A methionine on a loop of the target, a YchJ family protein from Actinomycetes, is the most distinctive residue of this site. Side chains from several helices of an 87-residue minibinder gather around it.

Target: MPATTAEALMRSRFTAYVLGDEDHLFRSWHPRTRPPGPYCHPGTRWTRLEIHEVVEAGAPTGAGLPGPGEAIVDFTAHCTTSDMRGRPVGDALHERSLFRRRGGRWVYVEAVGDDSRGRRG

Starting binder: MEKEEIVEAMRYAQRNFKSYSDALRYFLEKVKKYPKIGKPFASLEKFIEEAEAKGLSDDELEKILEKRFARLRRAFLRLFFRGPRSQ

In silico complex, binder last:
Amino acid sequence: MPATTAEALMRSRFTAYVLGDEDHLFRSWHPRTRPPGPYCHPGTRWTRLEIHEVVEAGAPTGAGLPGPGEAIVDFTAHCTTSDMRGRPVGDALHERSLFRRRGGRWVYVEAVGDDSRGRRG
Amino acid sequence: MEKEEIVEAMRYAQRNFKSYSDALRYFLEKVKKYPKIGKPFASLEKFIEEAEAKGLSDDELEKILEKRFARLRRAFLRLFFRGPRSQ
């Protein structure tokens, strides 16, 4: 079933990262922004998704907010990866992600803001 | 693909070398031919050179470099979420 909200899509994409479901990641990515694969890193096990905020169009406060049919999901994805000696270590990625409704379904478009330079959450 | 080859180089290094410095040098040598995605990892070479000039042991080198390497690995991992385009 297609995701009915951007949050539901983000949760389904996280599950796809957990399961190695490359096809779901490909099909849920906006074609103009989709990078070449692969999308799943075999040395990384995703463990938990923490959603901090979902911002949707129609909020009364926002000239800078997403437009109609768009949403931003602010999240942290937690994982176990390994160090150069192969020992397990924990890590996390924080990101704000733009989603857009397209043809009756939601797709992931791109990250907004730059976690490497700017502060978020 | 650069991403796949970098992943393979990292896993090979983790499996096949006894010392941290040997593993890291192998990885850096393999990724330097990928100027888009591998170049940030190649920046670690000068820190290895600095540590060796100070006479640091392999364990001391690991303490200095693994945190920096982990930061670069995190940036690389993020490319699986959003690709190489940045703001």

Every structure and binding outcome here comes from computation, not experiment. Each round makes one swap in the current lead, the best design so far.

Problem: The binder's Arg82, on helix 4, touches the target's Ala111 and forms a salt bridge with Asp114. What does R82Q do?

Solution: It is a predicted loss. Glutamine hydrogen-bonds to the target's Ser97 and rests against Tyr108, but the salt bridge goes, as does another between binder Asp59 and target Arg85. The new contacts apparently fail to compensate.

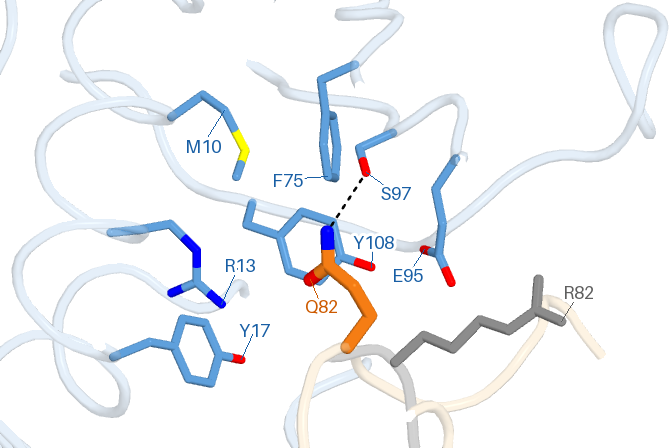
R82Q, with the old side chain in gray, the new one in orange and target residues, including Ser97 and Tyr108, in blue. Dashes in these pictures mark polar contacts in a single prediction; the text follows the consensus of the predictions, so the two can differ.

Problem: What if R82S replaces the same arginine, with its links to the target's Ala111 and Asp114?

Solution: Serine scores above arginine and enters the current lead. Its backbone hydrogen-bonds to the target's Tyr108. The Asp114 bridge is thus dispensable in the prediction, and a small side chain may fit here more easily than arginine or glutamine.

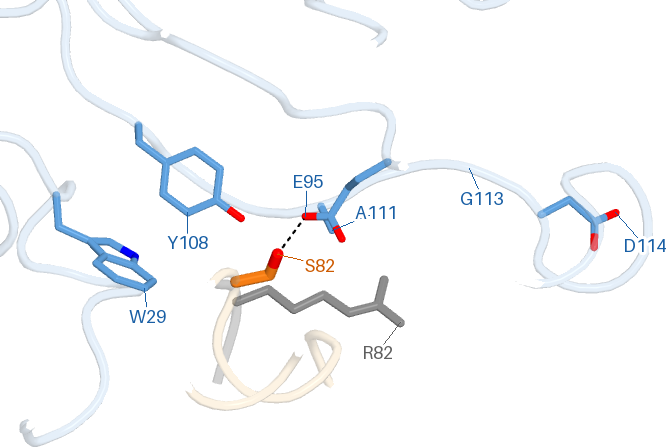
R82S near the target's Tyr108, Ala111 and Asp114.

Problem: The binder's Phe27, on helix 2, lies against the target's Met84. How does F27L fare?

Solution: The predicted loss is large. Leucine makes no lasting target contact, and binder Gln14 also loses its packing against Met84. Aromatic rings pair well with methionine, and leucine is probably too short to substitute.

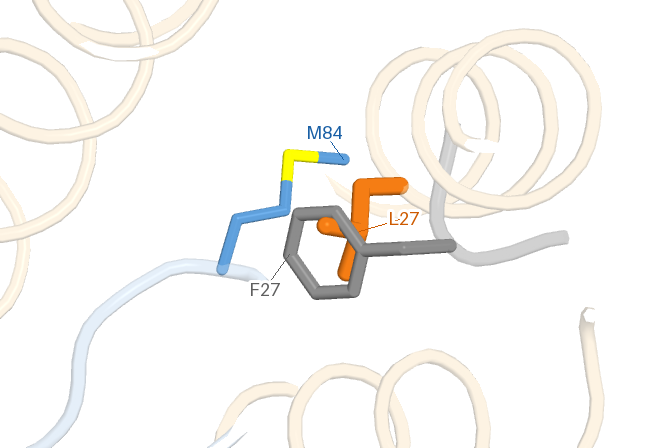
F27L beside the target's Met84.

Problem: Val7, on the binder's helix 1, touches the target's His41 and Pro42. What follows from V7A?

Solution: Alanine comes out behind in the prediction. It keeps Pro42 but loses His41, suggesting that valine's extra carbons help fill this spot.

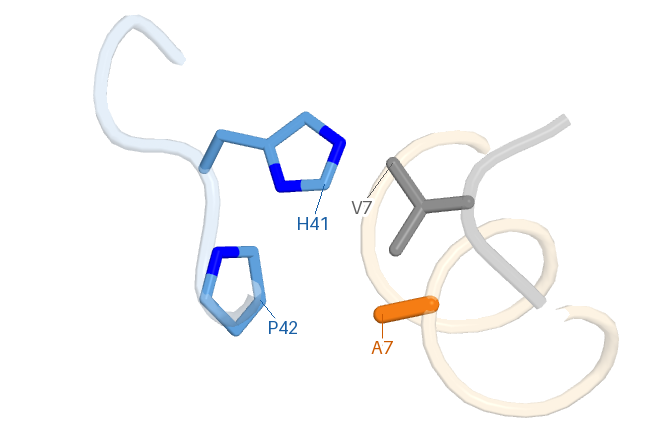
V7A with the target's His41 and Pro42.

Problem: The binder's Met10, also on helix 1, meets the target's Met84. What is the effect of M10I?

Solution: The swap is computed to be unfavorable. Isoleucine has no stable contact with the target; being shorter and branched near the backbone, it seems to give up Met84 and offer nothing in return.

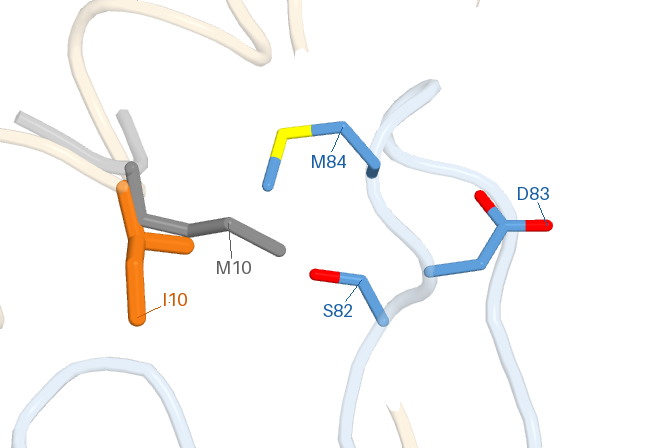
M10I near the target's Ser82, Asp83 and Met84.

Problem: On helix 4, the binder's Arg73 touches the target's Thr81 and hydrogen-bonds to the Ser82 backbone. How does R73Y compare?

Solution: It scores far below the current lead. Tyrosine finds no lasting partner, and binder Phe76 and Phe80 lose contact with the target's His41 and Cys40, respectively. A rigid ring probably cannot follow the flexible arginine to this polar strand.

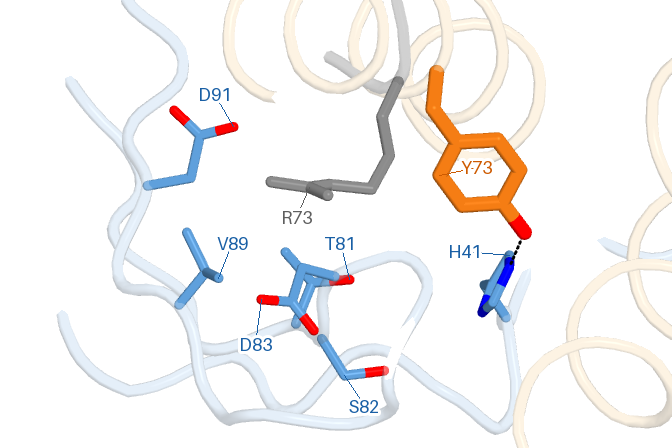
R73Y with the target's His41, Thr81, Ser82 and Asp83.

Problem: The binder's Phe69, on helix 4, leans on the target's Met84. What happens with F69Y?

Solution: This is predicted to be deleterious. Tyrosine keeps Met84 and adds the target's Asp83, but binder Arg74 no longer packs against target Asp91, and the hydrogen bond to Tyr108 disappears. The hydroxyl may crowd the loop and shift the helix.

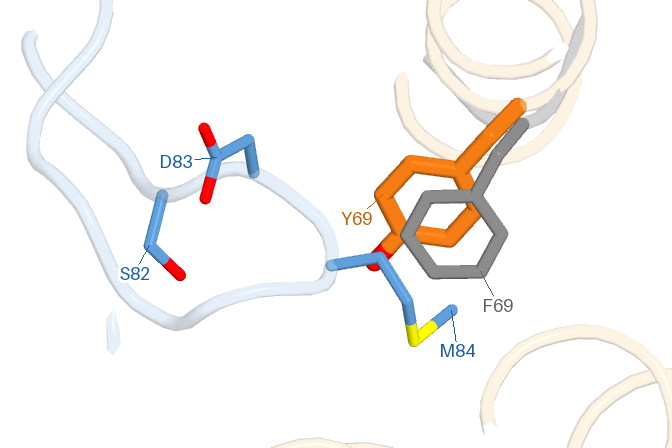
F69Y beside the target's Asp83 and Met84.

Problem: Asp59, early in the binder's helix 4, now only grazes the target's Arg85. Where does D59Y leave the design?

Solution: It falls behind in the prediction. Tyrosine holds no target residue, and binder Pro84 parts from target Pro35. Even a loosely placed negative charge may be useful near the arginine.

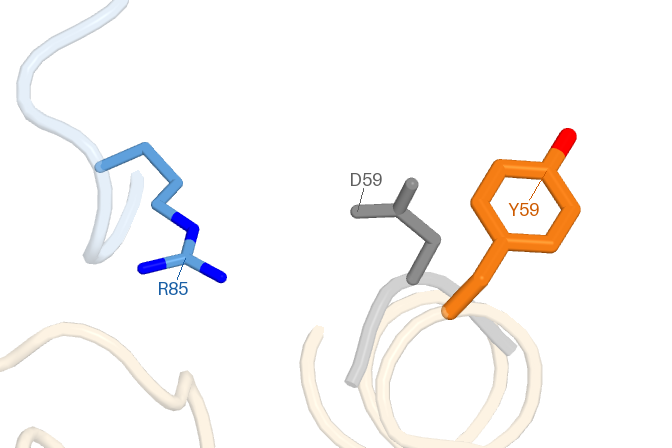
D59Y near the target's Arg85.

Problem: The binder's Met10 still rests on the target's Met84. What does M10E bring?

Solution: The swap is predicted to be neutral, so methionine stays. Glutamate leaves Met84 but hydrogen-bonds to the target's His41, which may supply the compensation that isoleucine lacks.

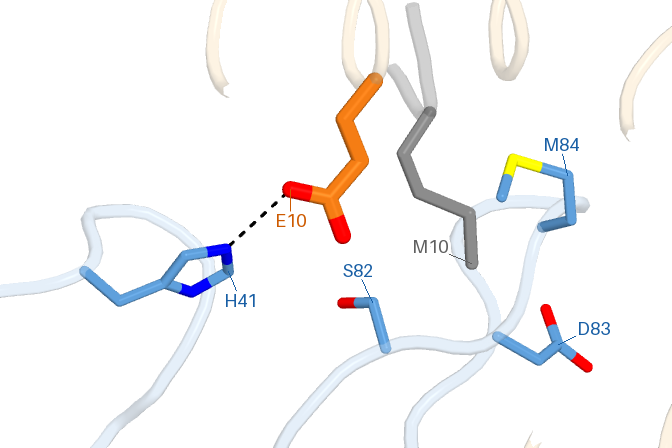
M10E with the target's His41 and Met84.

Problem: Gly83, in the binder's tail, just brushes the target's Trp29 and Pro35. How does G83M turn out?

Solution: A large predicted loss results. Methionine lies against Pro35, and binder Arg85 gains a salt bridge to target Glu110, but binder Pro84 loses Pro35 and the Tyr108 hydrogen bond breaks. The tail may need glycine's flexibility to turn after the helix.

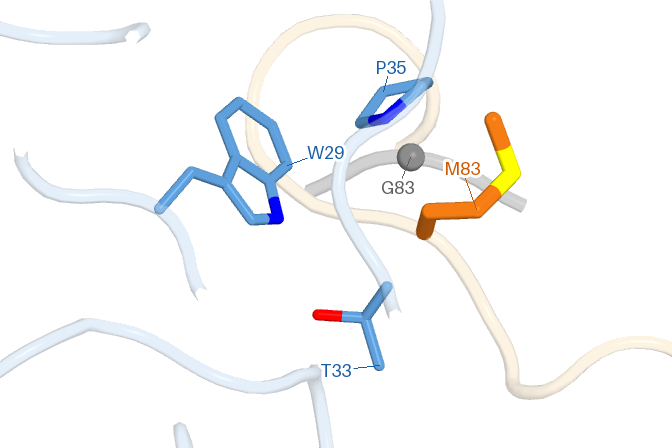
G83M near the target's Trp29, Thr33 and Pro35.

Problem: What about M10F, again replacing the binder methionine that touches the target's Met84?

Solution: Phenylalanine gives a predicted gain and joins Ser82 in the current lead. It keeps the Met84 contact, plausibly covering that side chain better with its broad ring. Elsewhere, binder Leu77 gains target Trp46 and binder Arg73 moves from target Thr81 to Asp83, while the Tyr108 hydrogen bond is lost.

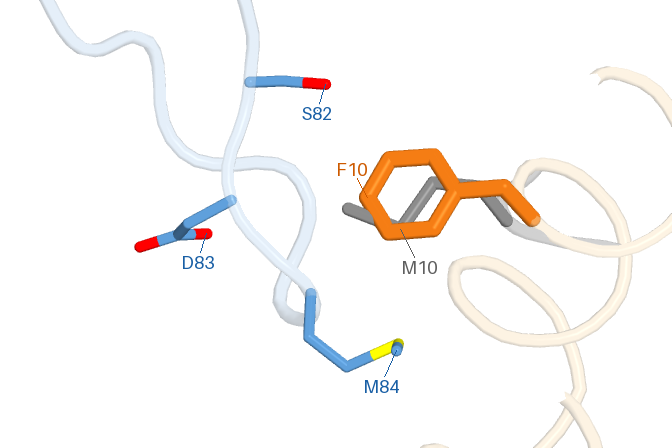
M10F beside the target's Ser82, Asp83 and Met84.

Problem: The binder's Leu24, on helix 2, is another neighbor of the target's Met84. What does L24I do?

Solution: The two score about level, and leucine remains. Isoleucine also touches Met84, so either nonpolar shape seems to serve, even though binder Arg85 loses its salt bridge to target Asp114.

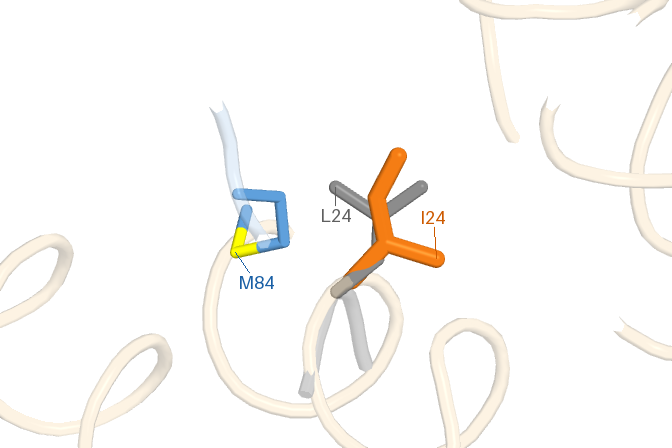
L24I beside the target's Met84.

Problem: Phe76, on the binder's helix 4, sits against the target's His41. How does F76I fare?

Solution: The prediction hardly moves, and the swap is not kept. Isoleucine only skims His41, which suggests this ring matters less than the binder's Phe27.

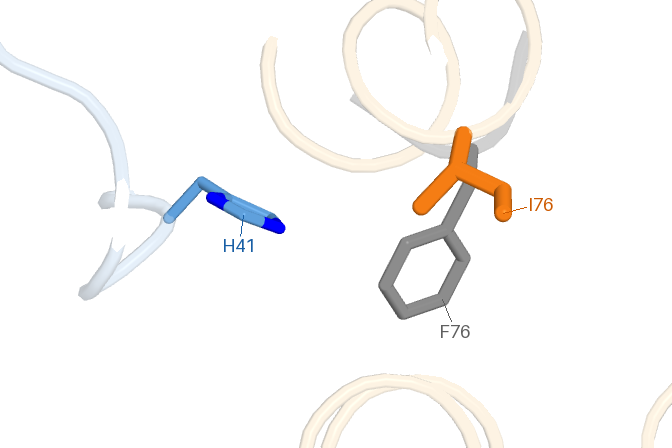
F76I with the target's His41.

Problem: In the current lead, the binder's Val7 touches only the target's Pro42. What does V7A do in this setting?

Solution: Alanine scores below valine again. It loses Pro42 and merely brushes the target's His41, consistent with a need for some nonpolar bulk here.

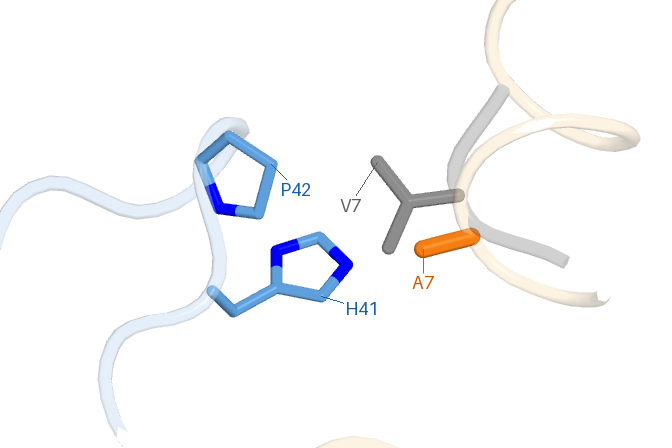
V7A near the target's His41 and Pro42.

Problem: Met1, at the binder's tip, has only fleeting contact with the target's Gly37. What comes of M1S?

Solution: No real change is predicted, and the current lead stands. Serine makes similarly faint contact with the target's Gly37 and Pro38, so this position probably contributes little.

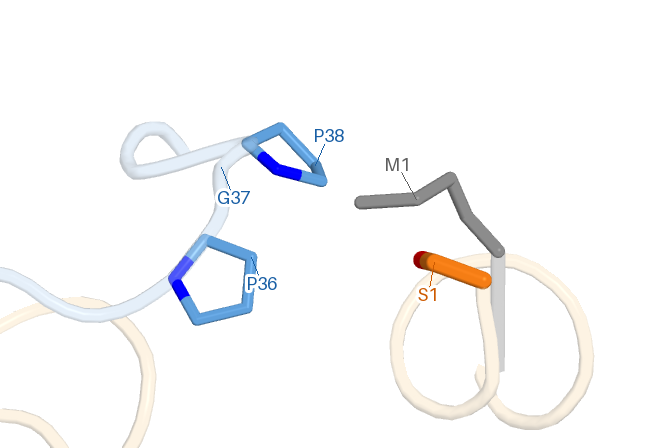
M1S near the target's Pro36, Gly37 and Pro38.

Problem: The binder's Phe41, on helix 3, has no persistent target contact. What is the result of F41R?

Solution: It is computed to be unfavorable. Arginine does not engage the target either, yet binder Lys3 loses its hydrogen bonds to the backbone of target Pro36 and Pro38, and binder Val7 leaves Pro42. Direct contacts do not explain this; the phenylalanine may support the binder's own fold.

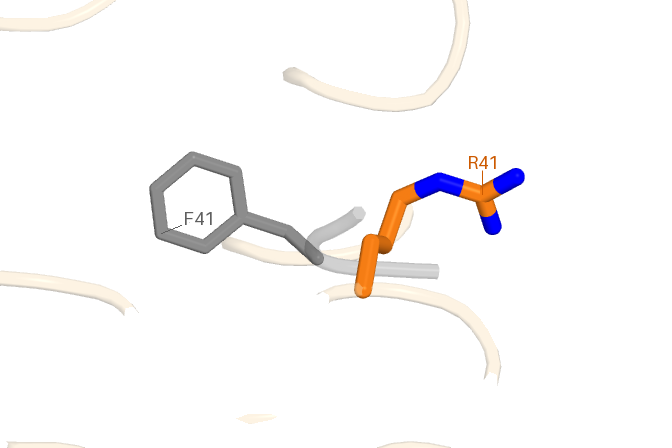
F41R, with no target residue close enough to be drawn.

The best design overall carries R82S and M10F. It scores above the starting binder, and its interface is modelled with confidence.

Final binder: MEKEEIVEAFRYAQRNFKSYSDALRYFLEKVKKYPKIGKPFASLEKFIEEAEAKGLSDDELEKILEKRFARLRRAFLRLFFSGPRSQ

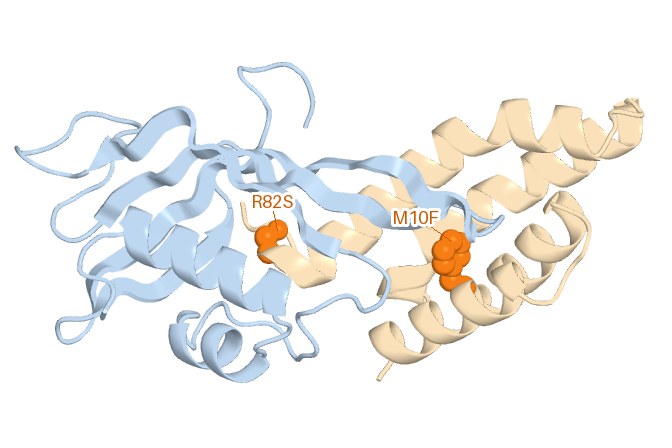
The final complex, with the target in pale blue, the binder in pale orange and the changed side chains as orange spheres.

The predictions favor a nonpolar pocket around the target's Met84, with phenylalanines at binder positions 10, 27 and 69 and leucine or isoleucine at 24. The binder's Leu77, Phe80 and Phe81 cover a second patch that includes the target's Tyr17, Pro38 to His41, Trp46 and Leu93, though these three binder positions go untested. Around those patches, the modelled binder does best with valine at 7, aspartate at 59, a long, flexible arginine at 73, a small serine at 82 and glycine at 83. Positions 1 and 76 tolerate the swaps tried.

The predictions disfavor shrinking binder residue 7 or 27, isoleucine at 10, tyrosine at 59, 69 or 73, glutamine at 82 and bulk at 83. They also argue against arginine in place of the binder's Phe41, even though it lies away from the target.